# Mutating a minibinder against a bacterial mRNA interferase

The target was a bacterial mRNA interferase: MSRGIPARGDILELSLDPTRGHEIRGTRPVLVLSADAFNKASGLLLVAPITQGGAAARETGFSVTLMGSGTRTQGVVLCDQTRTIDARARTFKRVEKAPASLVEEALDAVRSILE

The starting binder had 80 residues: MDFRARYYVVLLKIISRNAERDLDAGADPSEIAEELEIFERLIDLLGRYAEETGDEEALRAVREFREKHRRLRERLERLQ

Folding the sequences together gives this model.
């Protein structure tokens, strides 16, 4: 039966679909930012990718570090590279839940980009 | 406009901006097409909500996003 829809603050690993022979298979970590009510009603998620890439990611000024947050997932949340995904169309694995303070930092960054 | 409608507008602005940047950068047309399909679904969600609630401001936003979606779709078609 269906799994519950991911919640705000979930860190997921998303599988890349090999829809053509051009894509490299693998998973990428993301942080779910959209509200639980929206996620459930729409089947859609607003997510921000998490990368262990270094200085280039930080140069935008809209990344939030996972360092020191206590998560097993490492890297930075790229709040200026959010994407909306169809949770029904993507294979994902729930990894862990990010601390509330980290989620709030990421939400603040997203809000500031839209202001 | 109430909180839920504003929330949809925020998401619509994000996906519209992403699609435009992807078009400008010459990203894969099939990826852009997927983005535009999600954009259309979100517009429809706001439209249904706005009609149910009688929110004229939200209905105006829907019309603007539908026009933006149409223009972005036309740009995609010209690349193919």
């Amino acid at each position: 039966m269906s799994r519950g829809i991911p919640a705000r603050g979930d860190i997921l690993e998303l599988s890349l679909d090999p829809t053509r022979g051009h894509e490299i298979r693998g998973t990428r970590p993301v942080l779910v930012l959209s509200a639980d009510a929206f996620n459930k009603a729409s089947g859609l998620l607003l997510v921000a990718p998490i990368t262990q890439g270094g200085a280039a990611a930080r140069e935008t000024g809209f990344s939030v570090t996972l360092m020191g947050s206590g998560t097993r997932t490492q890297g930075v949340v790229l709040c200026d590279q959010t994407r909306t995904i169809d949770a029904r169309a993507r294979t994902f694995k729930r990894v862990e839940k990010a601390p509330a303070s980290l989620v709030e930092e990421a939400l603040d960054a997203v809000r500031s980009i839209l202001e | 406009m109430d909180f839920r409608a504003r929330y949809y507008v925020v998401l619509l602005k994000i996906i519209s901006r992403n699609a435009e940047r992807d078009l400008d950068a010459g990203a894969d047309p099939s990826e852009i097409a997927e983005e535009l399909e999600i954009f259309e679904r979100l517009i429809d969600l706001l439209g249904r909500y706005a009609e149910e609630t009688g929110d004229e401001e939200a209905l105006r936003a829907v019309r603007e996003f539908r026009e933006k979606h149409r223009r972005l779709r036309e740009r995609l078609e010209r690349l193919q």

Let's begin with the site. Binder Y7, Y8, V10, L11 and I14 on helix 1, with L42 on helix 2, covered a hydrophobic patch of target F38, L44, L46 and L114. Alongside it, binder D22 and E35 formed salt bridges with target R83, and binder R41 with target D86.

Every structure and outcome here was computed, so treat them as plausible estimates rather than measurements. Each mutant was compared with its parent sequence, the best design up to that point.

## I14R and R41P

The first mutant, I14R with R41P, was predicted to bind far worse. It could not be placed reliably on the target. Arginine probably brought charge against target L46 and L114, while proline removed the bridge to target D86 and may have disrupted helix 2.

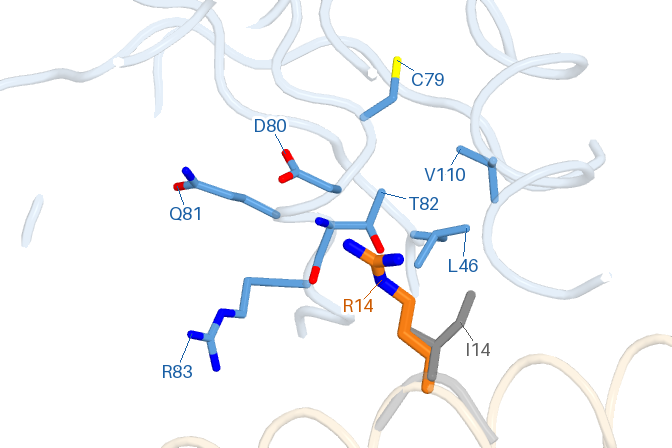
I14R overlaid on the parent's pose near target L46 and V110, with the old side chain gray, the new orange and target residues blue. The close-ups each come from a single predicted structure, whose polar contacts are dashed; only those that persist from model to model count as bonds in the text.

## L12I and N18D

Combining L12I with N18D was expected to reduce affinity, and left the pose uncertain. Binder L12 had made no consistent contact, but N18 had hydrogen-bonded to the backbone of target T82. Aspartate cannot donate such a bond, which may have mattered.

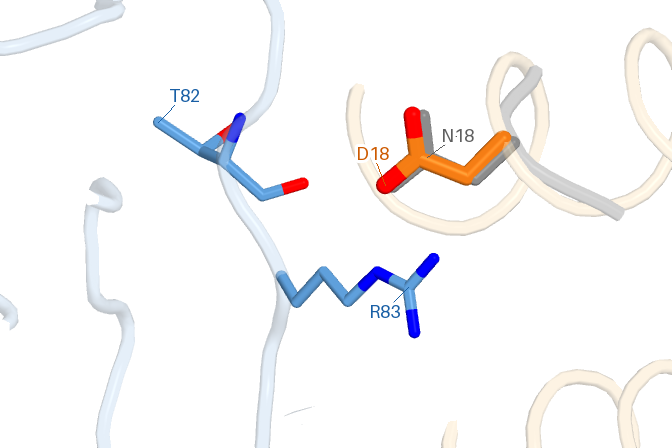
N18D beside target T82 and R83.

## L11M and S30A

With L11M and S30A, the binder was predicted to bind better, and both were carried forward. Methionine kept leucine's packing against target F38 and L46, position 30 stayed off the interface, and binder L45 reached target S42. A more flexible side chain or alanine's preference for helices could each have helped.

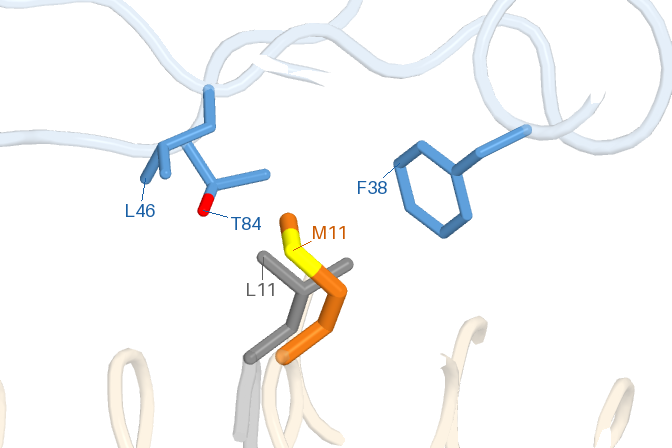
L11M among target F38, L46 and T84.

## I15E and R17K

I15E plus R17K was computed to be strongly unfavorable. Binder position 17 still only grazed target I113, while glutamate added hydrogen bonds to target T84, where isoleucine had simply packed. Those bonds may not have repaid the cost of stripping water from a charge.

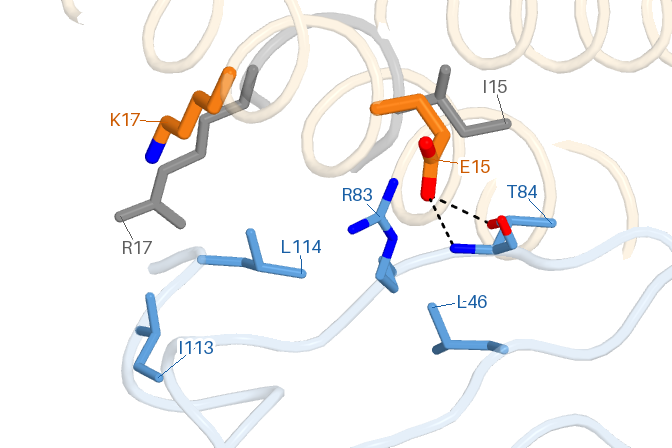
I15E and R17K near target T84 and I113.

## N18A

N18A alone was expected to enhance affinity, and it entered the parent sequence. Notice that alanine gave up the hydrogen bond to target T82, so losing that bond seems a poor explanation for the aspartate mutant. This position may prefer something small, uncharged and comfortable in a helix.

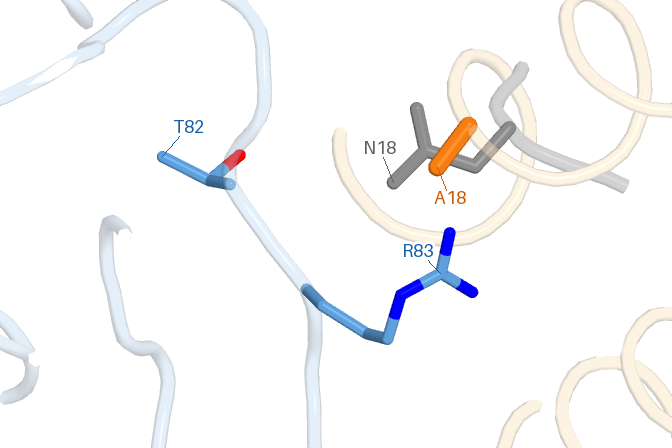
N18A beside target T82 and R83.

## I14L and L45M

The mutant carrying I14L and L45M was predicted to bind much worse. Binder I14 had rested against target L46 and L114, and binder L45 against target S42. No dependable pose emerged to explain why such mild substitutions cost so much.

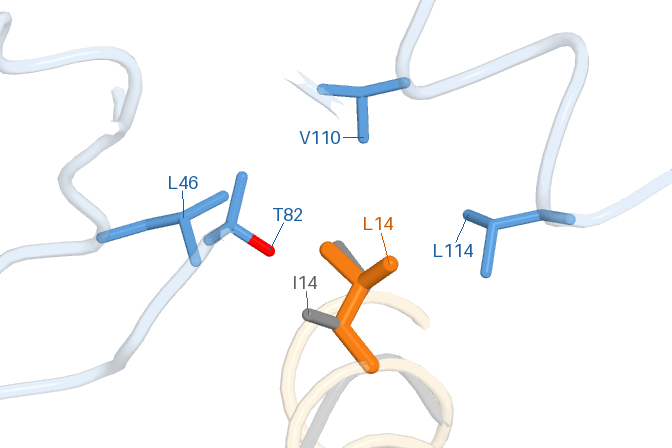
I14L overlaid on the parent's pose near target L46 and L114.

## E31A and R41S

Together, E31A and R41S were expected to reduce affinity sharply, with no trustworthy pose. Binder E31 had engaged target H22 and R83, and binder R41 had paired with target D86. Short, neutral replacements presumably left helix 2 poorly anchored.

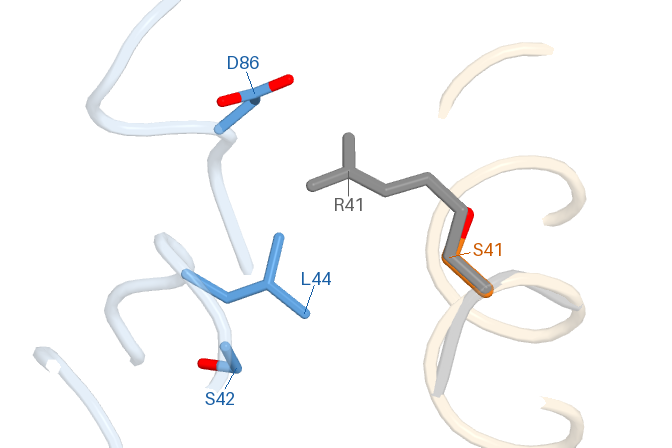
R41S overlaid on the parent's pose near target L44 and D86.

## L45M

On its own, L45M was computed to be highly unfavorable. Methionine lay against target S42 just as leucine had, so the contacts offered no explanation.

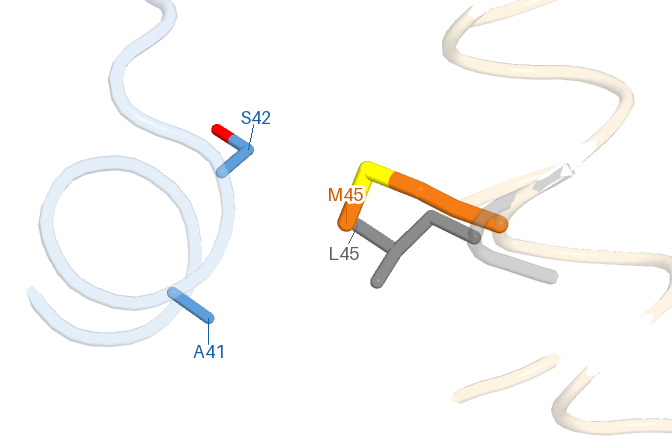
L45M beside target A41 and S42.

## R17M and E31W

R17M with E31W was computed to be favorable, giving a new parent sequence. Methionine lost arginine's hydrogen bond to the backbone of target L114 and only brushed that area. Tryptophan exchanged glutamate's polar contacts for packing on target P18 and R83, perhaps benefiting from its broad ring.

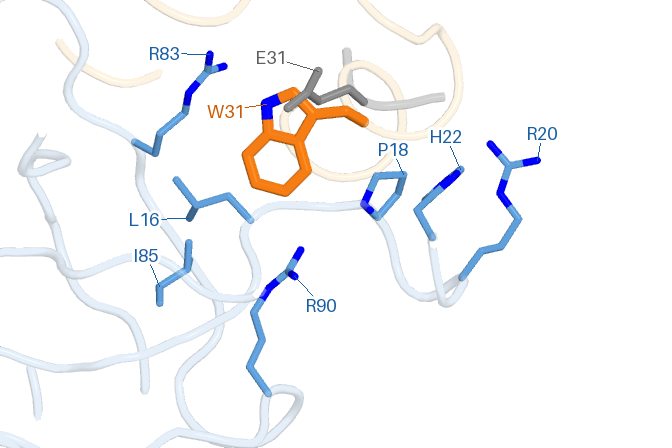
E31W among target P18, H22, R83 and R90.

## M17R

Reverting with M17R was expected to reduce affinity. Arginine made firmer contact with target L114, yet this isolated comparison favored methionine. A neutral side chain may better suit the hydrophobic edge at target I113 and L114.

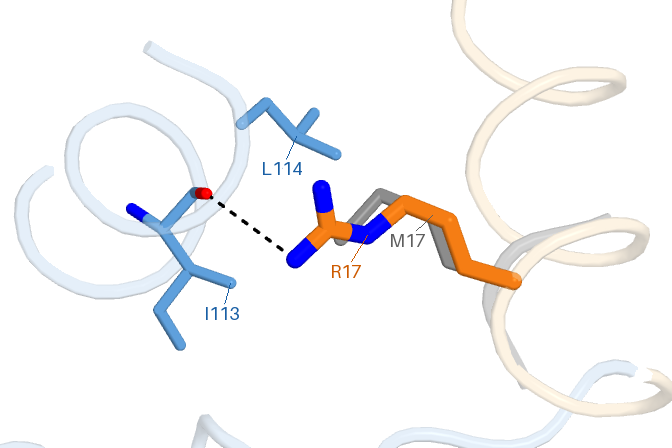
M17R beside target I113 and L114.

## I14L and L45M

On the current parent sequence, I14L with L45M was predicted to bind better, and both mutations were kept. Leucine retained target L46 and L114 and added V110, while binder M45 still met target S42. Remember that this pair had fared far worse before R17M and E31W arrived. Its effect apparently depended on the surrounding sequence, in a way the contacts did not explain.

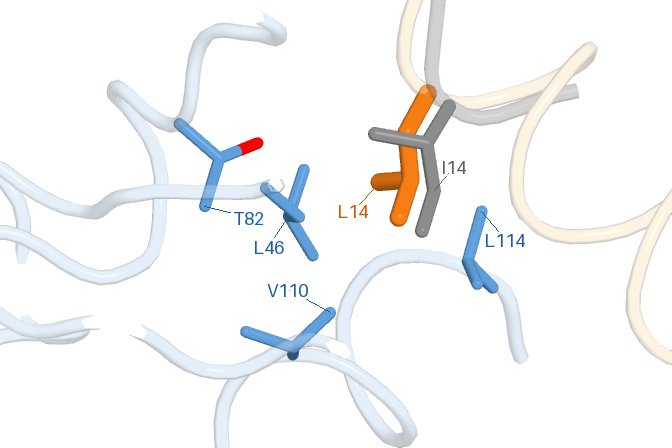
I14L among target L46, V110 and L114.

## L14F and R41K

L14F and R41K together were expected to reduce affinity greatly. Lysine preserved the bridge to target D86, and phenylalanine kept leucine's partners while adding target T82. The contacts showed no obvious penalty, though the ring may have been too bulky.

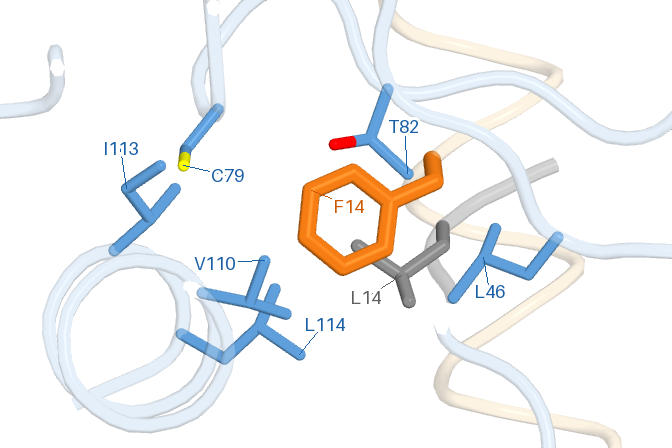
L14F among target L46, T82, V110 and L114.

## Y7L and L14Y

Pairing Y7L with L14Y was computed to be very unfavorable. The binder shifted: its residue 7 left target A35 and F38 for L114, and its new Y14 merely skimmed target D80 and T82. Losing an aromatic anchor or crowding the patch with tyrosine could each have moved it.

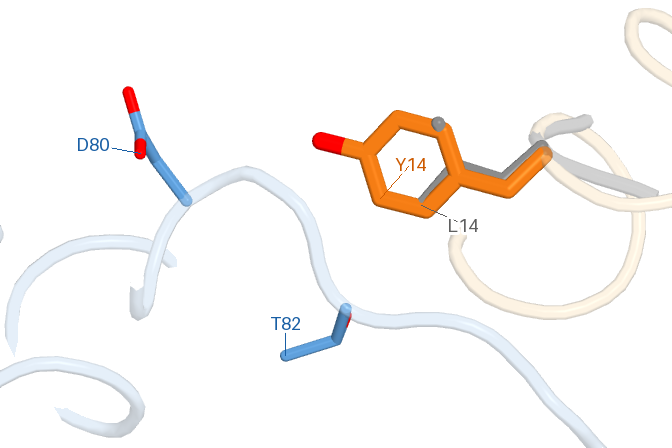
L14Y near target D80 and T82, with the parent overlaid on the new pose.

## L14I and L42P

The L14I and L42P mutant was predicted to bind far worse. Isoleucine traded target V110 for T82, and binder residue 42 moved from target F38 to L44. Since isoleucine had served in earlier parents, proline within helix 2 was the likelier cause, though it was not tested alone.

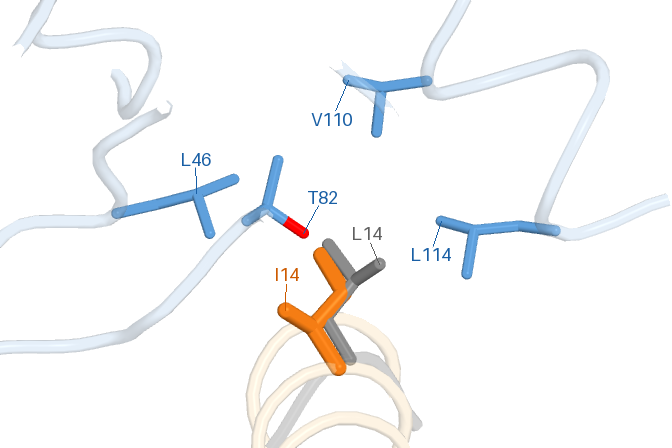
L14I among target L46, T82, V110 and L114.

## M17W and E35N

M17W with E35N left predicted affinity about the same, so the parent sequence stood. Tryptophan settled against target D80 and I113, while asparagine lost the salt bridge to target R83. A gain may have offset a loss, or neither mattered much.

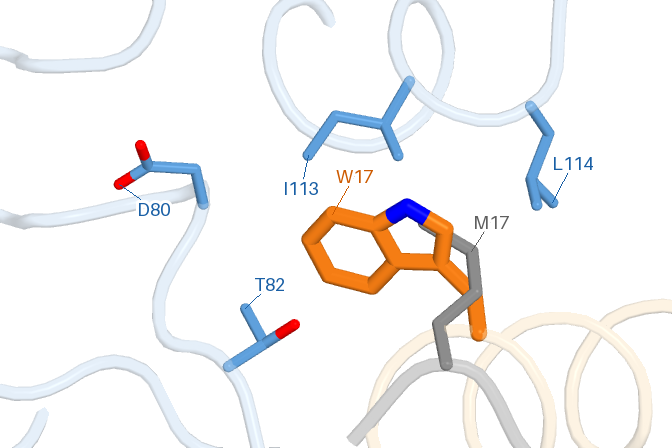
M17W near target D80, I113 and L114.

## D28Y and E34M

D28Y plus E34M was computed to be roughly neutral and was not retained. In the binder's loop, aspartate had grazed target P18, whereas tyrosine leaned on target G21. Methionine gave up the bridge to target R90, suggesting that pairing was dispensable here.

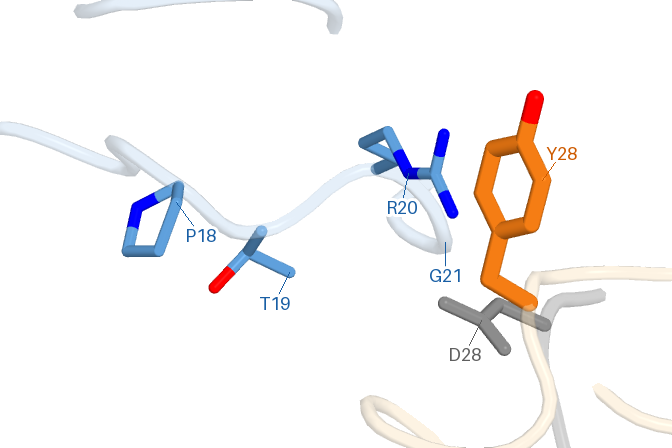
D28Y near target P18 and G21.

## L14N and E34Y

Introducing L14N and E34Y was expected to reduce affinity severely, and the binder's placement became unreliable. Tyrosine removed the charge facing target R90, but so had methionine, with little consequence. That pointed tentatively to polar asparagine against target L46, V110 and L114.

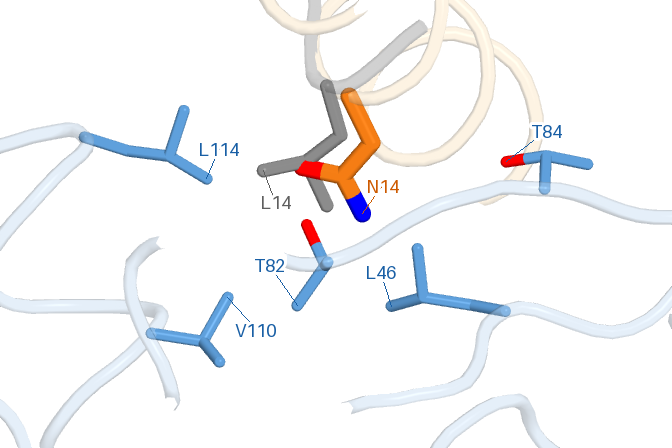
L14N overlaid on the parent's pose near target L46, V110 and L114.

## I15V and R21Q

With I15V and R21Q, the mutant was predicted to bind about as well as its parent, which stayed. Valine kept the packing on target T84. Glutamine lost arginine's hydrogen bonds to the backbone of target D80 and T82, perhaps compensated by less repulsion from target R83.

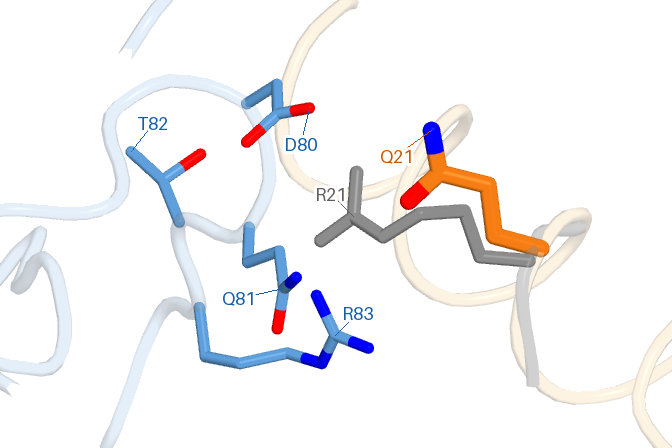
R21Q beside target D80, Q81, T82 and R83.

## R21V and I38Q

R21V with I38Q was computed to be strongly unfavorable. Valine made no lasting contact where arginine had reached target D80 through T82. Glutamine kept target L44 and T84 but lost I85, and its amide probably suited that surface less than isoleucine had.

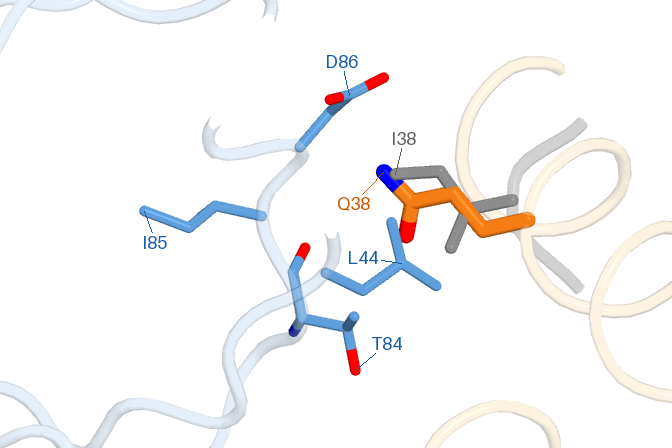
I38Q among target L44, T84 and I85.

## What this target wants from a binder

The best design carried L11M, I14L, R17M, N18A, S30A, E31W and L45M. It had a confidently modelled interface and was predicted to bind far better than the start.

Its sequence was: MDFRARYYVVMLKLISMAAERDLDAGADPAWIAEELEIFERLIDMLGRYAEETGDEEALRAVREFREKHRRLRERLERLQ

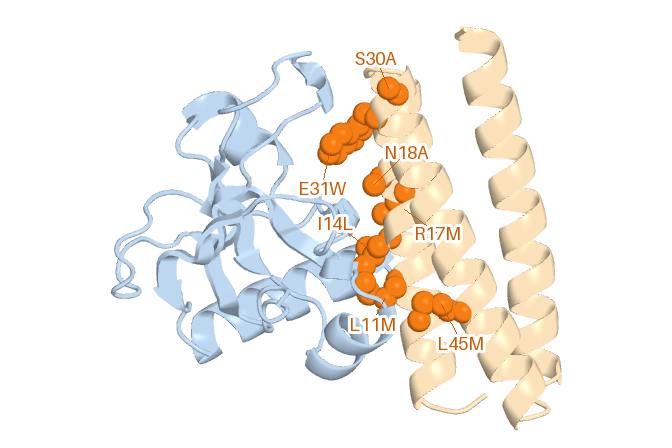
The final complex, with the target pale blue, the binder pale orange and mutated side chains as orange spheres.

So what should you take away? The predictions favored hydrophobic cover for target F38, L46, V110 and L114, supplied by aromatic binder Y7 and Y8 together with M11, L14 and L42. At binder position 14 they favored a medium aliphatic side chain, leucine in the final context. Every mutant with an aromatic, polar or charged residue there fared far worse, although each carried a second mutation.

They also favored aliphatic residues at binder positions 15 and 38, against target T84. Single mutations supported methionine over arginine at binder position 17, and alanine over asparagine at 18. Around this core, binder R41 paired with target D86, and binder acids faced target R83 and R90, though mutants lacking binder E34 or E35 held level.

The predictions argued against proline within helix 2, polar groups in the packed core, and assuming that a mutation will behave alike in every parent sequence.